# A minibinder against ribosomal protein bS20

## The starting interface

The starting design is a 94-residue minibinder that lays its first and third helices against small ribosomal subunit protein bS20 from unclassified Candidatus Saccharibacteria.

Target sequence: MPNIKSAQKRMRQNTSRYRENLSAKRAMRQAIKDSYDAIATGQQQQAREHAKTAQKAIDKAVKKGVIKKNTAARKKSRLNRQLEQAFASTTKTKSTSGGSQKQTSGSKEREAGSKK

Starting design: QKLKDLSFDSLMRNIQLFSKGKMSASEKQEYILEFIKERKKRKKKKKDADDDDDDDDEEDDEIVLSIAVRNFRKLAGGSGSSARSAKILLAALQ

Co-folded model of the target and the binder:
Amino acid sequence: MPNIKSAQKRMRQNTSRYRENLSAKRAMRQAIKDSYDAIATGQQQQAREHAKTAQKAIDKAVKKGVIKKNTAARKKSRLNRQLEQAFASTTKTKSTSGGSQKQTSGSKEREAGSKK
Amino acid sequence: QKLKDLSFDSLMRNIQLFSKGKMSASEKQEYILEFIKERKKRKKKKKDADDDDDDDDEEDDEIVLSIAVRNFRKLAGGSGSSARSAKILLAALQ
């Protein structure tokens, strides 16, 4: 029953995980900040590039358990919504131009509409 | 009621409207101050309740608030009328 060695190993792993998780959270925060900064100043290309980095950092943070999946979805949705609001008049919509954001072309009868 | 909507989306819109000159510095300062005050109330209640669910939304709010205040500070450096407003906003952010 080498409980002392197991406890010491867990303490070292916990400290190392804490530092890695802190780093992942800071990288996510910085990328999100850069995205919103570019949006606020109207820099569309830079905002989209920073948003890609932020989405990757958010996904990494979920994988490391730094944030919950629901929180990550909220951050991504929030960021994407701000990109659309700031640059919606852009004629070149690349990644989602063919598909509507809604799964149906109907009115407001989305799956989320069950709560309206 | 849009200017009294203290949501993240409304904050972002107000920052952009100010940059386009569609919103007076006085209106922007008032909105940012009200947003900061309301955020401090929610943050204090969360600390007491130890609830984590809304902390991540508050982090995004803090990020955008810091951008809004920095943009105000830049205007204060170029215009005299906004300099005191930027200092007030920085103090309120603390």

On helix 1, binder Phe8 and Met12 pack around target Tyr36 and Gln82, while Asp9 pairs with target Arg81. Helix 3 presents acidic residues to target Arg29, Lys68, Arg74, Lys75 and Arg78, then lays Ile63, Val64 and Ile67 along the target helix bearing Lys33 and Tyr36.

All structures and outcomes here are computed predictions, not verified by measurement. Every change is to the binder, and each design is built on and compared with the incumbent, the best design so far.

## The Tyr36 patch and its basic flank

Applied to the incumbent, R13L/D56F/I63Y is predicted to disfavor binding. Leu13 finds new contact with target Arg81 and Gln85, and Tyr63 trades target Arg29 for Ile32 and Tyr36. Phe56 reaches target Lys25, Met28, Val66 and Ile67 but gives up the aspartate's hydrogen bond to Thr71. The binder shifts, taking Phe8 off target Tyr36 and Arg78, so the added bulk may come at the expense of existing packing.

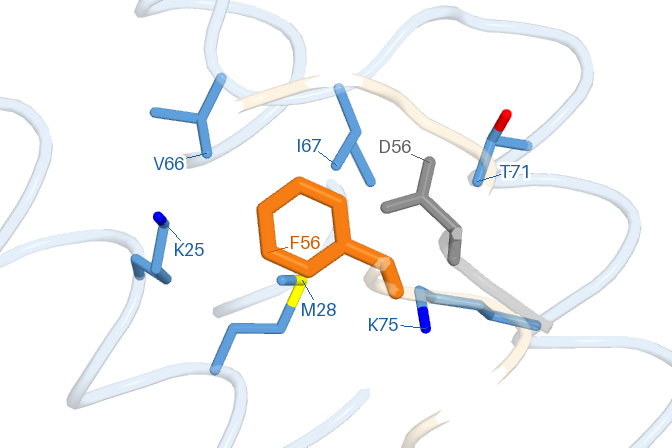
D56F near target Lys25, Met28, Val66, Ile67, Thr71 and Lys75, with the old side chain gray, the new one orange and target residues blue. Dashes in these pictures mark polar contacts in a single prediction; the discussion ignores those that don't recur across predictions.

The predicted effect of M12I/E59Q/I63A on binding is strongly detrimental. No reliable bound arrangement emerges. In the incumbent, Met12 lies against target Tyr36, Ile39 and Gln82, Glu59 pairs with target Arg29 and Lys75, and Ile63 rests on target Arg29 and Lys33. Shortening two hydrophobic side chains while removing a charge plausibly weakens both helices' hold.

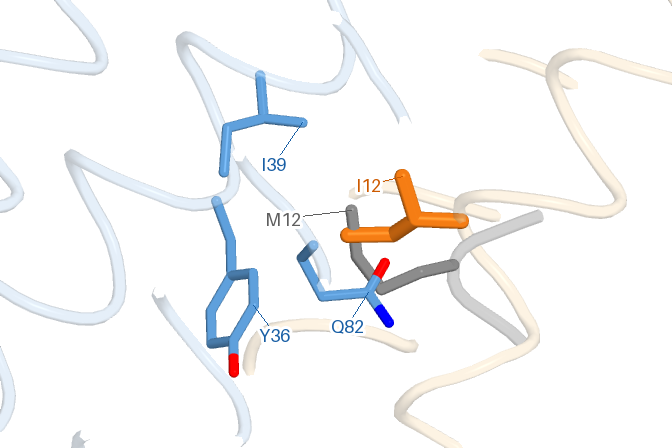
M12I with target Tyr36, Ile39 and Gln82.

For D56E/V64I, the model indicates a regression from the incumbent. The longer Glu56 forms salt bridges with target Lys25 and Lys75 but lacks the hydrogen bond to Thr71. Ile64 touches target Tyr36, as valine does. Binder Asp53 loses its pairing with target Lys68, and Ile63 leaves target Arg29, which may outweigh the gains.

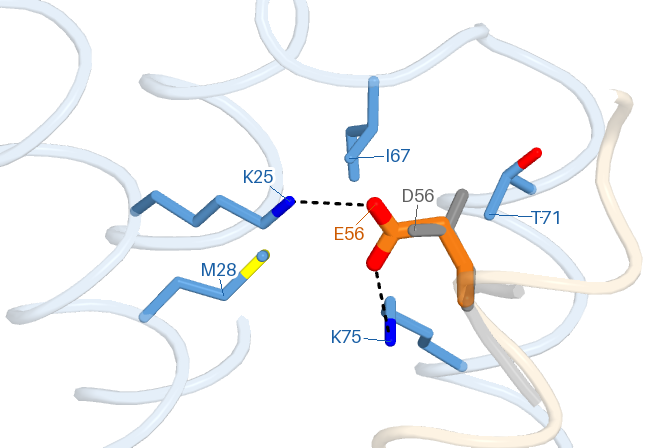
D56E with target Lys25, Met28, Ile67, Thr71 and Lys75.

The computed verdict on F8W/M12A/V64S is greatly reduced binding. The model cannot place this design with confidence. All three original side chains contact target Tyr36, and replacing them with a larger ring, a methyl group and a small polar group probably spoils the fit around it.

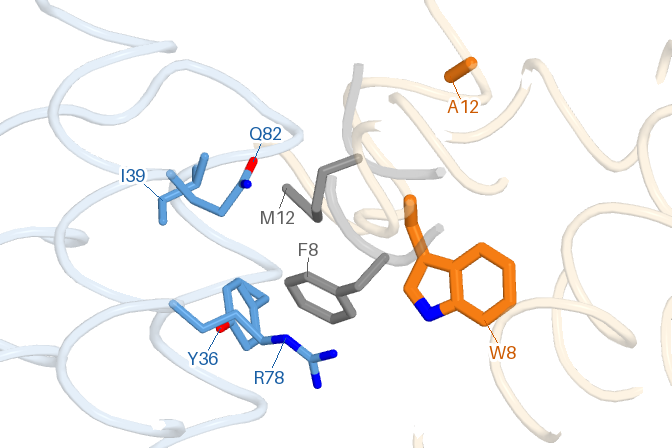
M12A and F8W, laid onto the incumbent's pose, with target Tyr36, Ile39, Arg78 and Gln82.

Introducing K37D/D56E is expected to disfavor binding. Binder position 37, on helix 2, has no lasting target contact as either lysine or aspartate. Glu56 again exchanges the hydrogen bond to target Thr71 for salt bridges with Lys25 and Lys75, and binder Glu59 also reaches that Lys25. These contacts do not explain the decline.

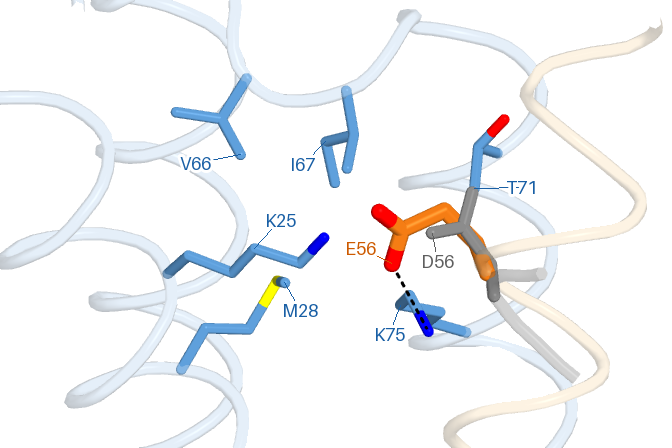
D56E with target Lys25, Met28, Val66, Ile67, Thr71 and Lys75.

The modelled effect of M12Q/S66H/R70W on binding is severely detrimental. No dependable pose results. Glutamine puts a polar amide where Met12 meets target Tyr36 and Ile39. The other changes add rings near target Lys33, which binder Ser66 only grazes and Arg70 approaches with like charge. Either the polarity or the bulk could be responsible.

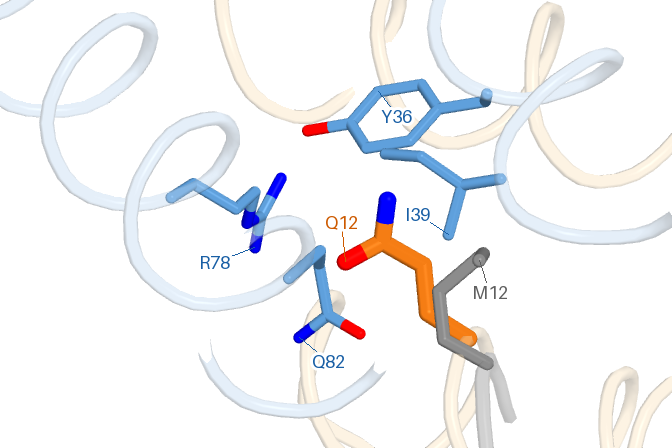
M12Q, laid onto the incumbent's pose, with target Tyr36, Ile39, Arg78 and Gln82.

## Helix 1 and the face around Gln82

With F8A/D9E/R70K, predicted binding falls below the incumbent's. Ala8 gives up the phenyl ring's packing on target Tyr36 and Arg78 and only brushes Gln82. Glu9 keeps the salt bridge to target Arg81, while its hydrogen bond moves from Gln82 to Gln85. Lys70 pairs with target Asp37. The polar contacts look reasonable, making the missing ring a possible cause.

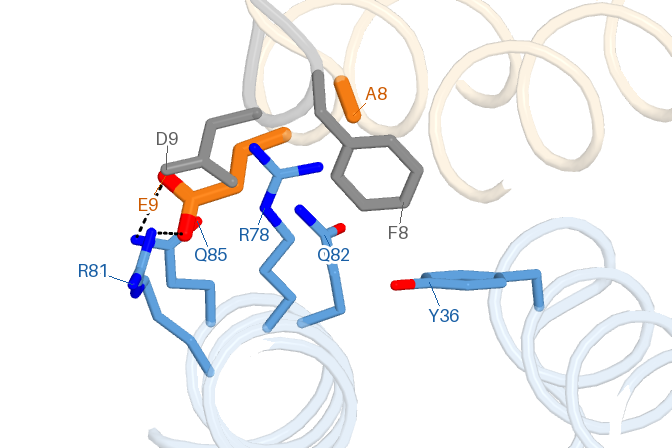
D9E and F8A with target Tyr36, Arg78, Arg81, Gln82 and Gln85.

The verdict on F8A/S66K/N71L is reduced predicted binding. Here Ala8 has no persistent contact, Lys66 loses serine's faint touch on target Lys33, and Leu71 merely skims target Ala40 and Thr41. Binder Met12 gains target Ala40, but this seems insufficient to replace the aromatic packing.

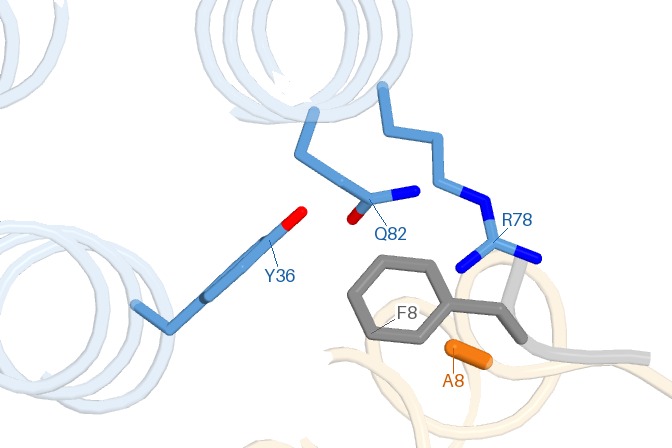
F8A with target Tyr36, Arg78 and Gln82.

Applied to the incumbent, F8D/M12L/V64F strongly disfavors binding in the model. The complex is too uncertain to assign contacts. Aspartate could in principle suit target Arg78, but it replaces a ring that packs on Tyr36. Branched Leu12 and bulky Phe64 also reshape the surface that meets this tyrosine, so no change can be singled out.

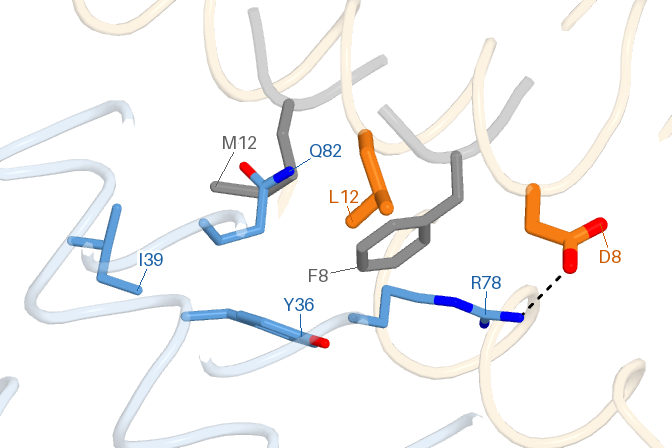
M12L and F8D, laid out with target Tyr36, Ile39, Arg78 and Gln82.

The expected effect of F8A/I63M on binding is markedly detrimental. No convincing pose is found. Both earlier Ala8 designs still dock, so exchanging Ile63, which lies on target Arg29 and Lys33, for flexible methionine may compound the loss of the ring.

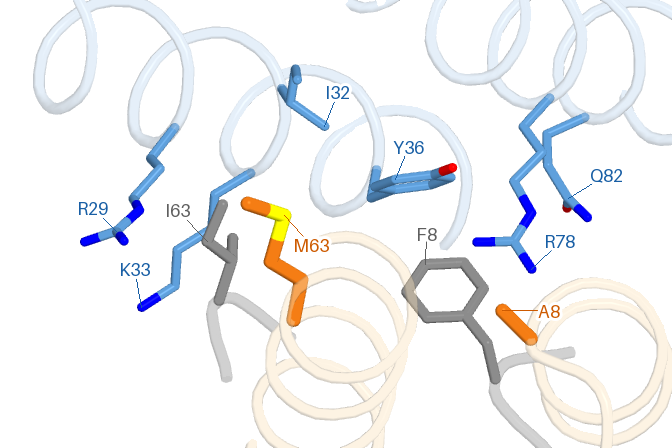
I63M and F8A with target Arg29, Ile32, Lys33, Tyr36, Arg78 and Gln82.

## Helix 3 and the edges of the site

For D53E/D56E/E58R, the prediction is an improvement on the incumbent. Glu56 again bridges to target Lys25 and Lys75 and packs on target Ile67. Glu53 gives up aspartate's salt bridge to target Lys68, and position 58 makes no stable contact before or after. Binder Asp60 loses its bridge to target Arg78, and Val64 leaves target Tyr36. The contacts do not account for the gain. Because D56E also appears in two poorer designs, its companions probably matter, and Arg58 might ease repulsion within the binder's acidic stretch. All three changes carry forward.

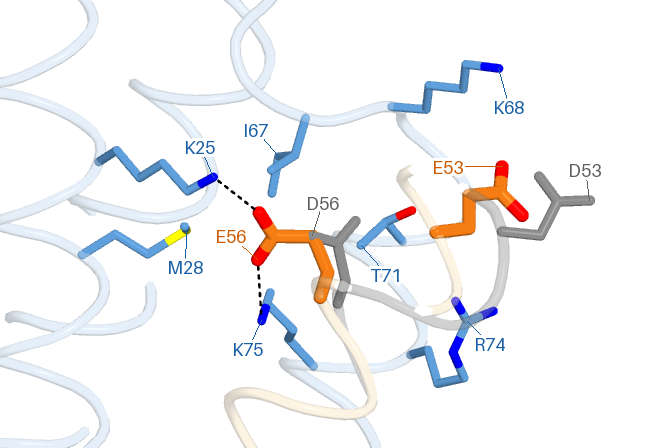
D56E and D53E with target Lys25, Met28, Ile67, Lys68, Thr71, Arg74 and Lys75.

The modelled verdict on D9G/S19E/I63L is reduced binding. Gly9 forfeits the salt bridge to target Arg81 and the hydrogen bond to Gln82, and Glu19 loses serine's hydrogen bond to the backbone of target Ala40. Leu63 adds target Tyr36 to its contacts with Ile32 and Lys33. The pose shifts, and binder Asp5 and Phe8 leave target Arg78, suggesting that helix 1 is less securely held.

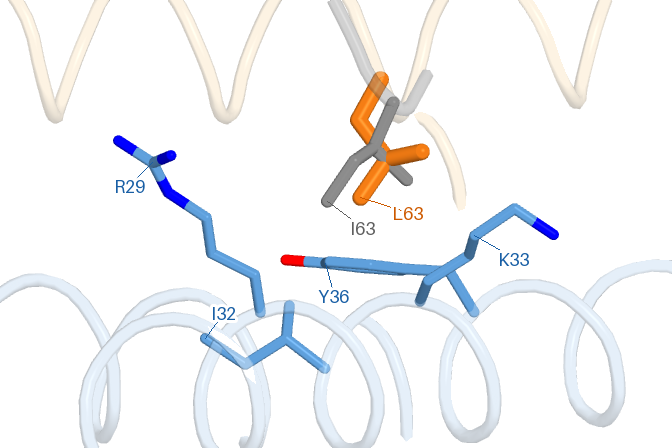
I63L with target Arg29, Ile32, Lys33 and Tyr36.

Introducing K45A/K74R is predicted to disfavor binding. Neither lysine holds a target contact; Ala45, in a loop, adds none, and binder Arg74 only just reaches target Thr41. Binder Ser19 loses its hydrogen bond to target Ala40, while Met12 and Val64 gain packing. These small differences offer no clear explanation.

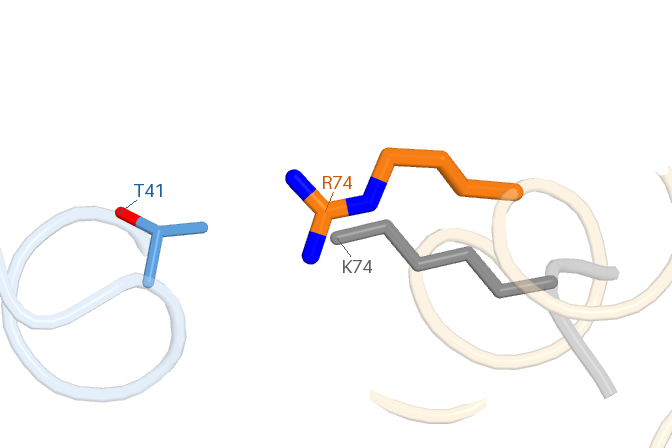
K74R with target Thr41, the old binder laid onto the new pose.

The computed effect of D60I/I67K on binding is strongly detrimental. The model finds no trustworthy arrangement. Ile60 removes the charge that pairs with target Lys75, while Lys67 puts a charge where isoleucine packs on target Tyr36 and Asp37. Despite that nearby acid, the pair probably mismatches both the basic and the hydrophobic parts of the site.

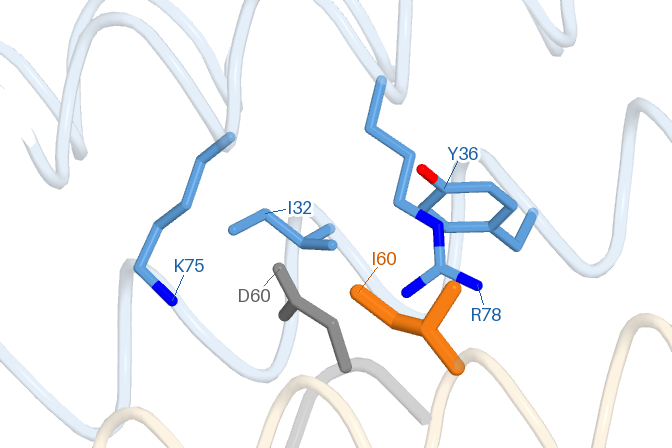
D60I with target Ile32, Tyr36, Lys75 and Arg78.

With K44A/I67M, predicted binding improves greatly on the incumbent. Position 44, on helix 2, has no regular target contact in either form. Met67 keeps target Tyr36, leaves Asp37 and extends to Ile39, Ala40 and Gln82, much of the surface originally covered by binder Met12. The binder resettles: Phe8 leaves target Tyr36 and Arg78, Asp9 pairs with that arginine, and Arg13 packs on target Gln85. A long, unbranched hydrophobic side chain plausibly suits this patch, although I67M is not tested apart from K44A. Both changes carry forward.

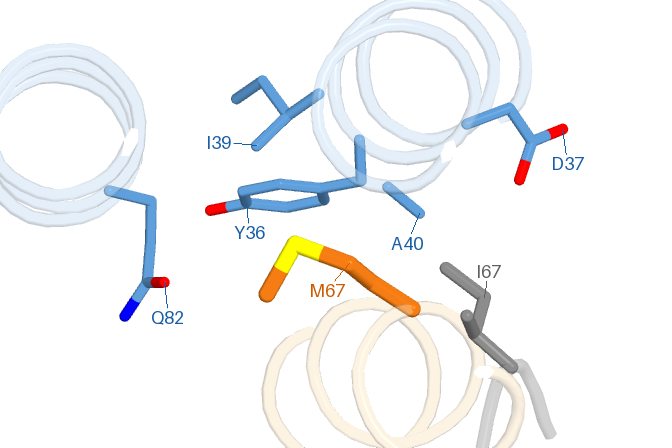
I67M with target Tyr36, Asp37, Ile39, Ala40 and Gln82.

The verdict on V64I/S66K is sharply reduced predicted binding. Val64 packs on target Tyr36 and Arg78 in the incumbent, whereas Ile64 keeps only the tyrosine. Lys66 replaces a noncontacting serine and brings positive charge close to target Lys33. The pose moves, and binder Asp50 and Glu53 lose their hold on target Lys68. Extra bulk and repulsion may both contribute.

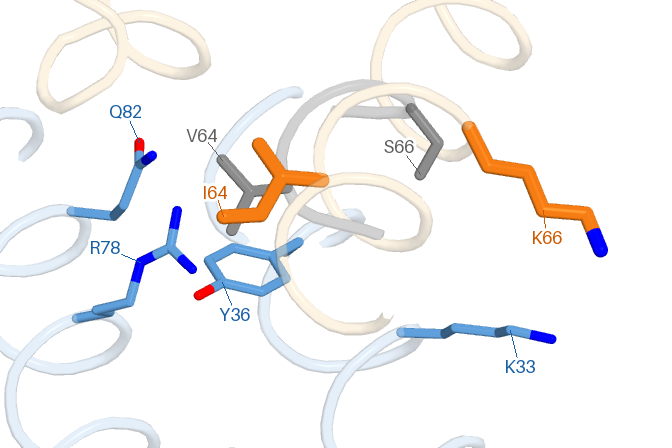
V64I and S66K with target Lys33, Tyr36, Arg78 and Gln82.

Applied to the incumbent, K41A/D50E is expected to disfavor binding strongly. Position 41 stays out of steady contact, while Glu50 fails to keep the salt bridge that Asp50 makes from the binder's loop to target Lys68. The binder shifts, restoring Phe8 to target Tyr36 but breaking the link between Asp9 and target Arg78. Side-chain length may matter in this loop, though K41A could act indirectly.

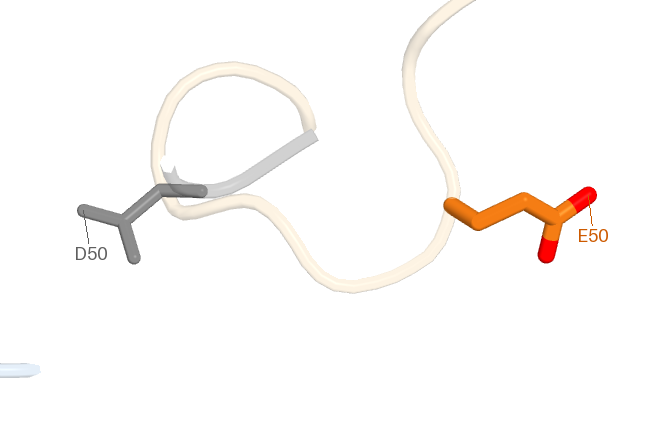
D50E, the old binder laid onto the new pose, with no target residue close enough to be drawn.

## The interface as a whole

The best design carries K44A/D53E/D56E/E58R/I67M. Its modelled interface is confident, and its predicted binding is far better than the starting design's.

Final design: QKLKDLSFDSLMRNIQLFSKGKMSASEKQEYILEFIKERKKRKAKKKDADDDEDDEDREDDEIVLSMAVRNFRKLAGGSGSSARSAKILLAALQ

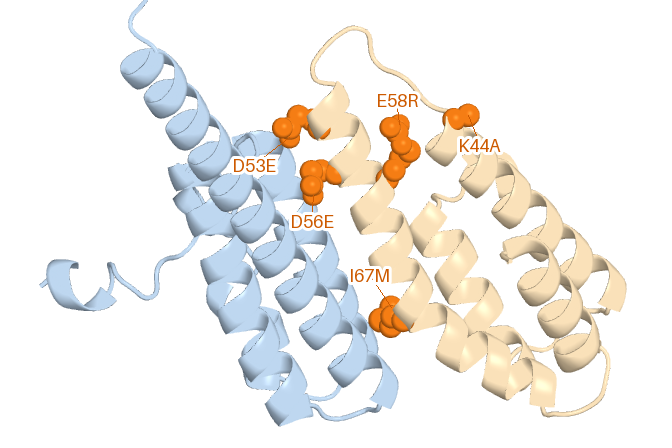
The final complex, with the target pale blue, the binder pale orange and side chains that differ from the start shown as orange spheres.

The predictions favor a hydrophobic cluster around target Tyr36: binder Ile63, a compact Val64, and a long, flexible Met67 reaching target Ile39, Ala40 and Gln82. They also favor acids along the target's basic face. Binder Asp50 pairs with Lys68, Glu56 with Lys25, Arg29 and Lys75, and Asp57 with Arg74, while Asp60, Asp61 and Asp9 converge on Arg78. At the margins, binder Glu53 hydrogen bonds to target Lys68 and Thr71, and binder Arg70 pairs with target Asp37.

The predictions argue against removing those acids, lengthening binder Asp50, enlarging Val64, or placing lysine at binder positions 66 and 67. Every design replacing binder Phe8 or Met12 also fares worse, although neither remains a principal contact in the final pose. Since all changes are tested in groups, these preferences are inferences from combinations.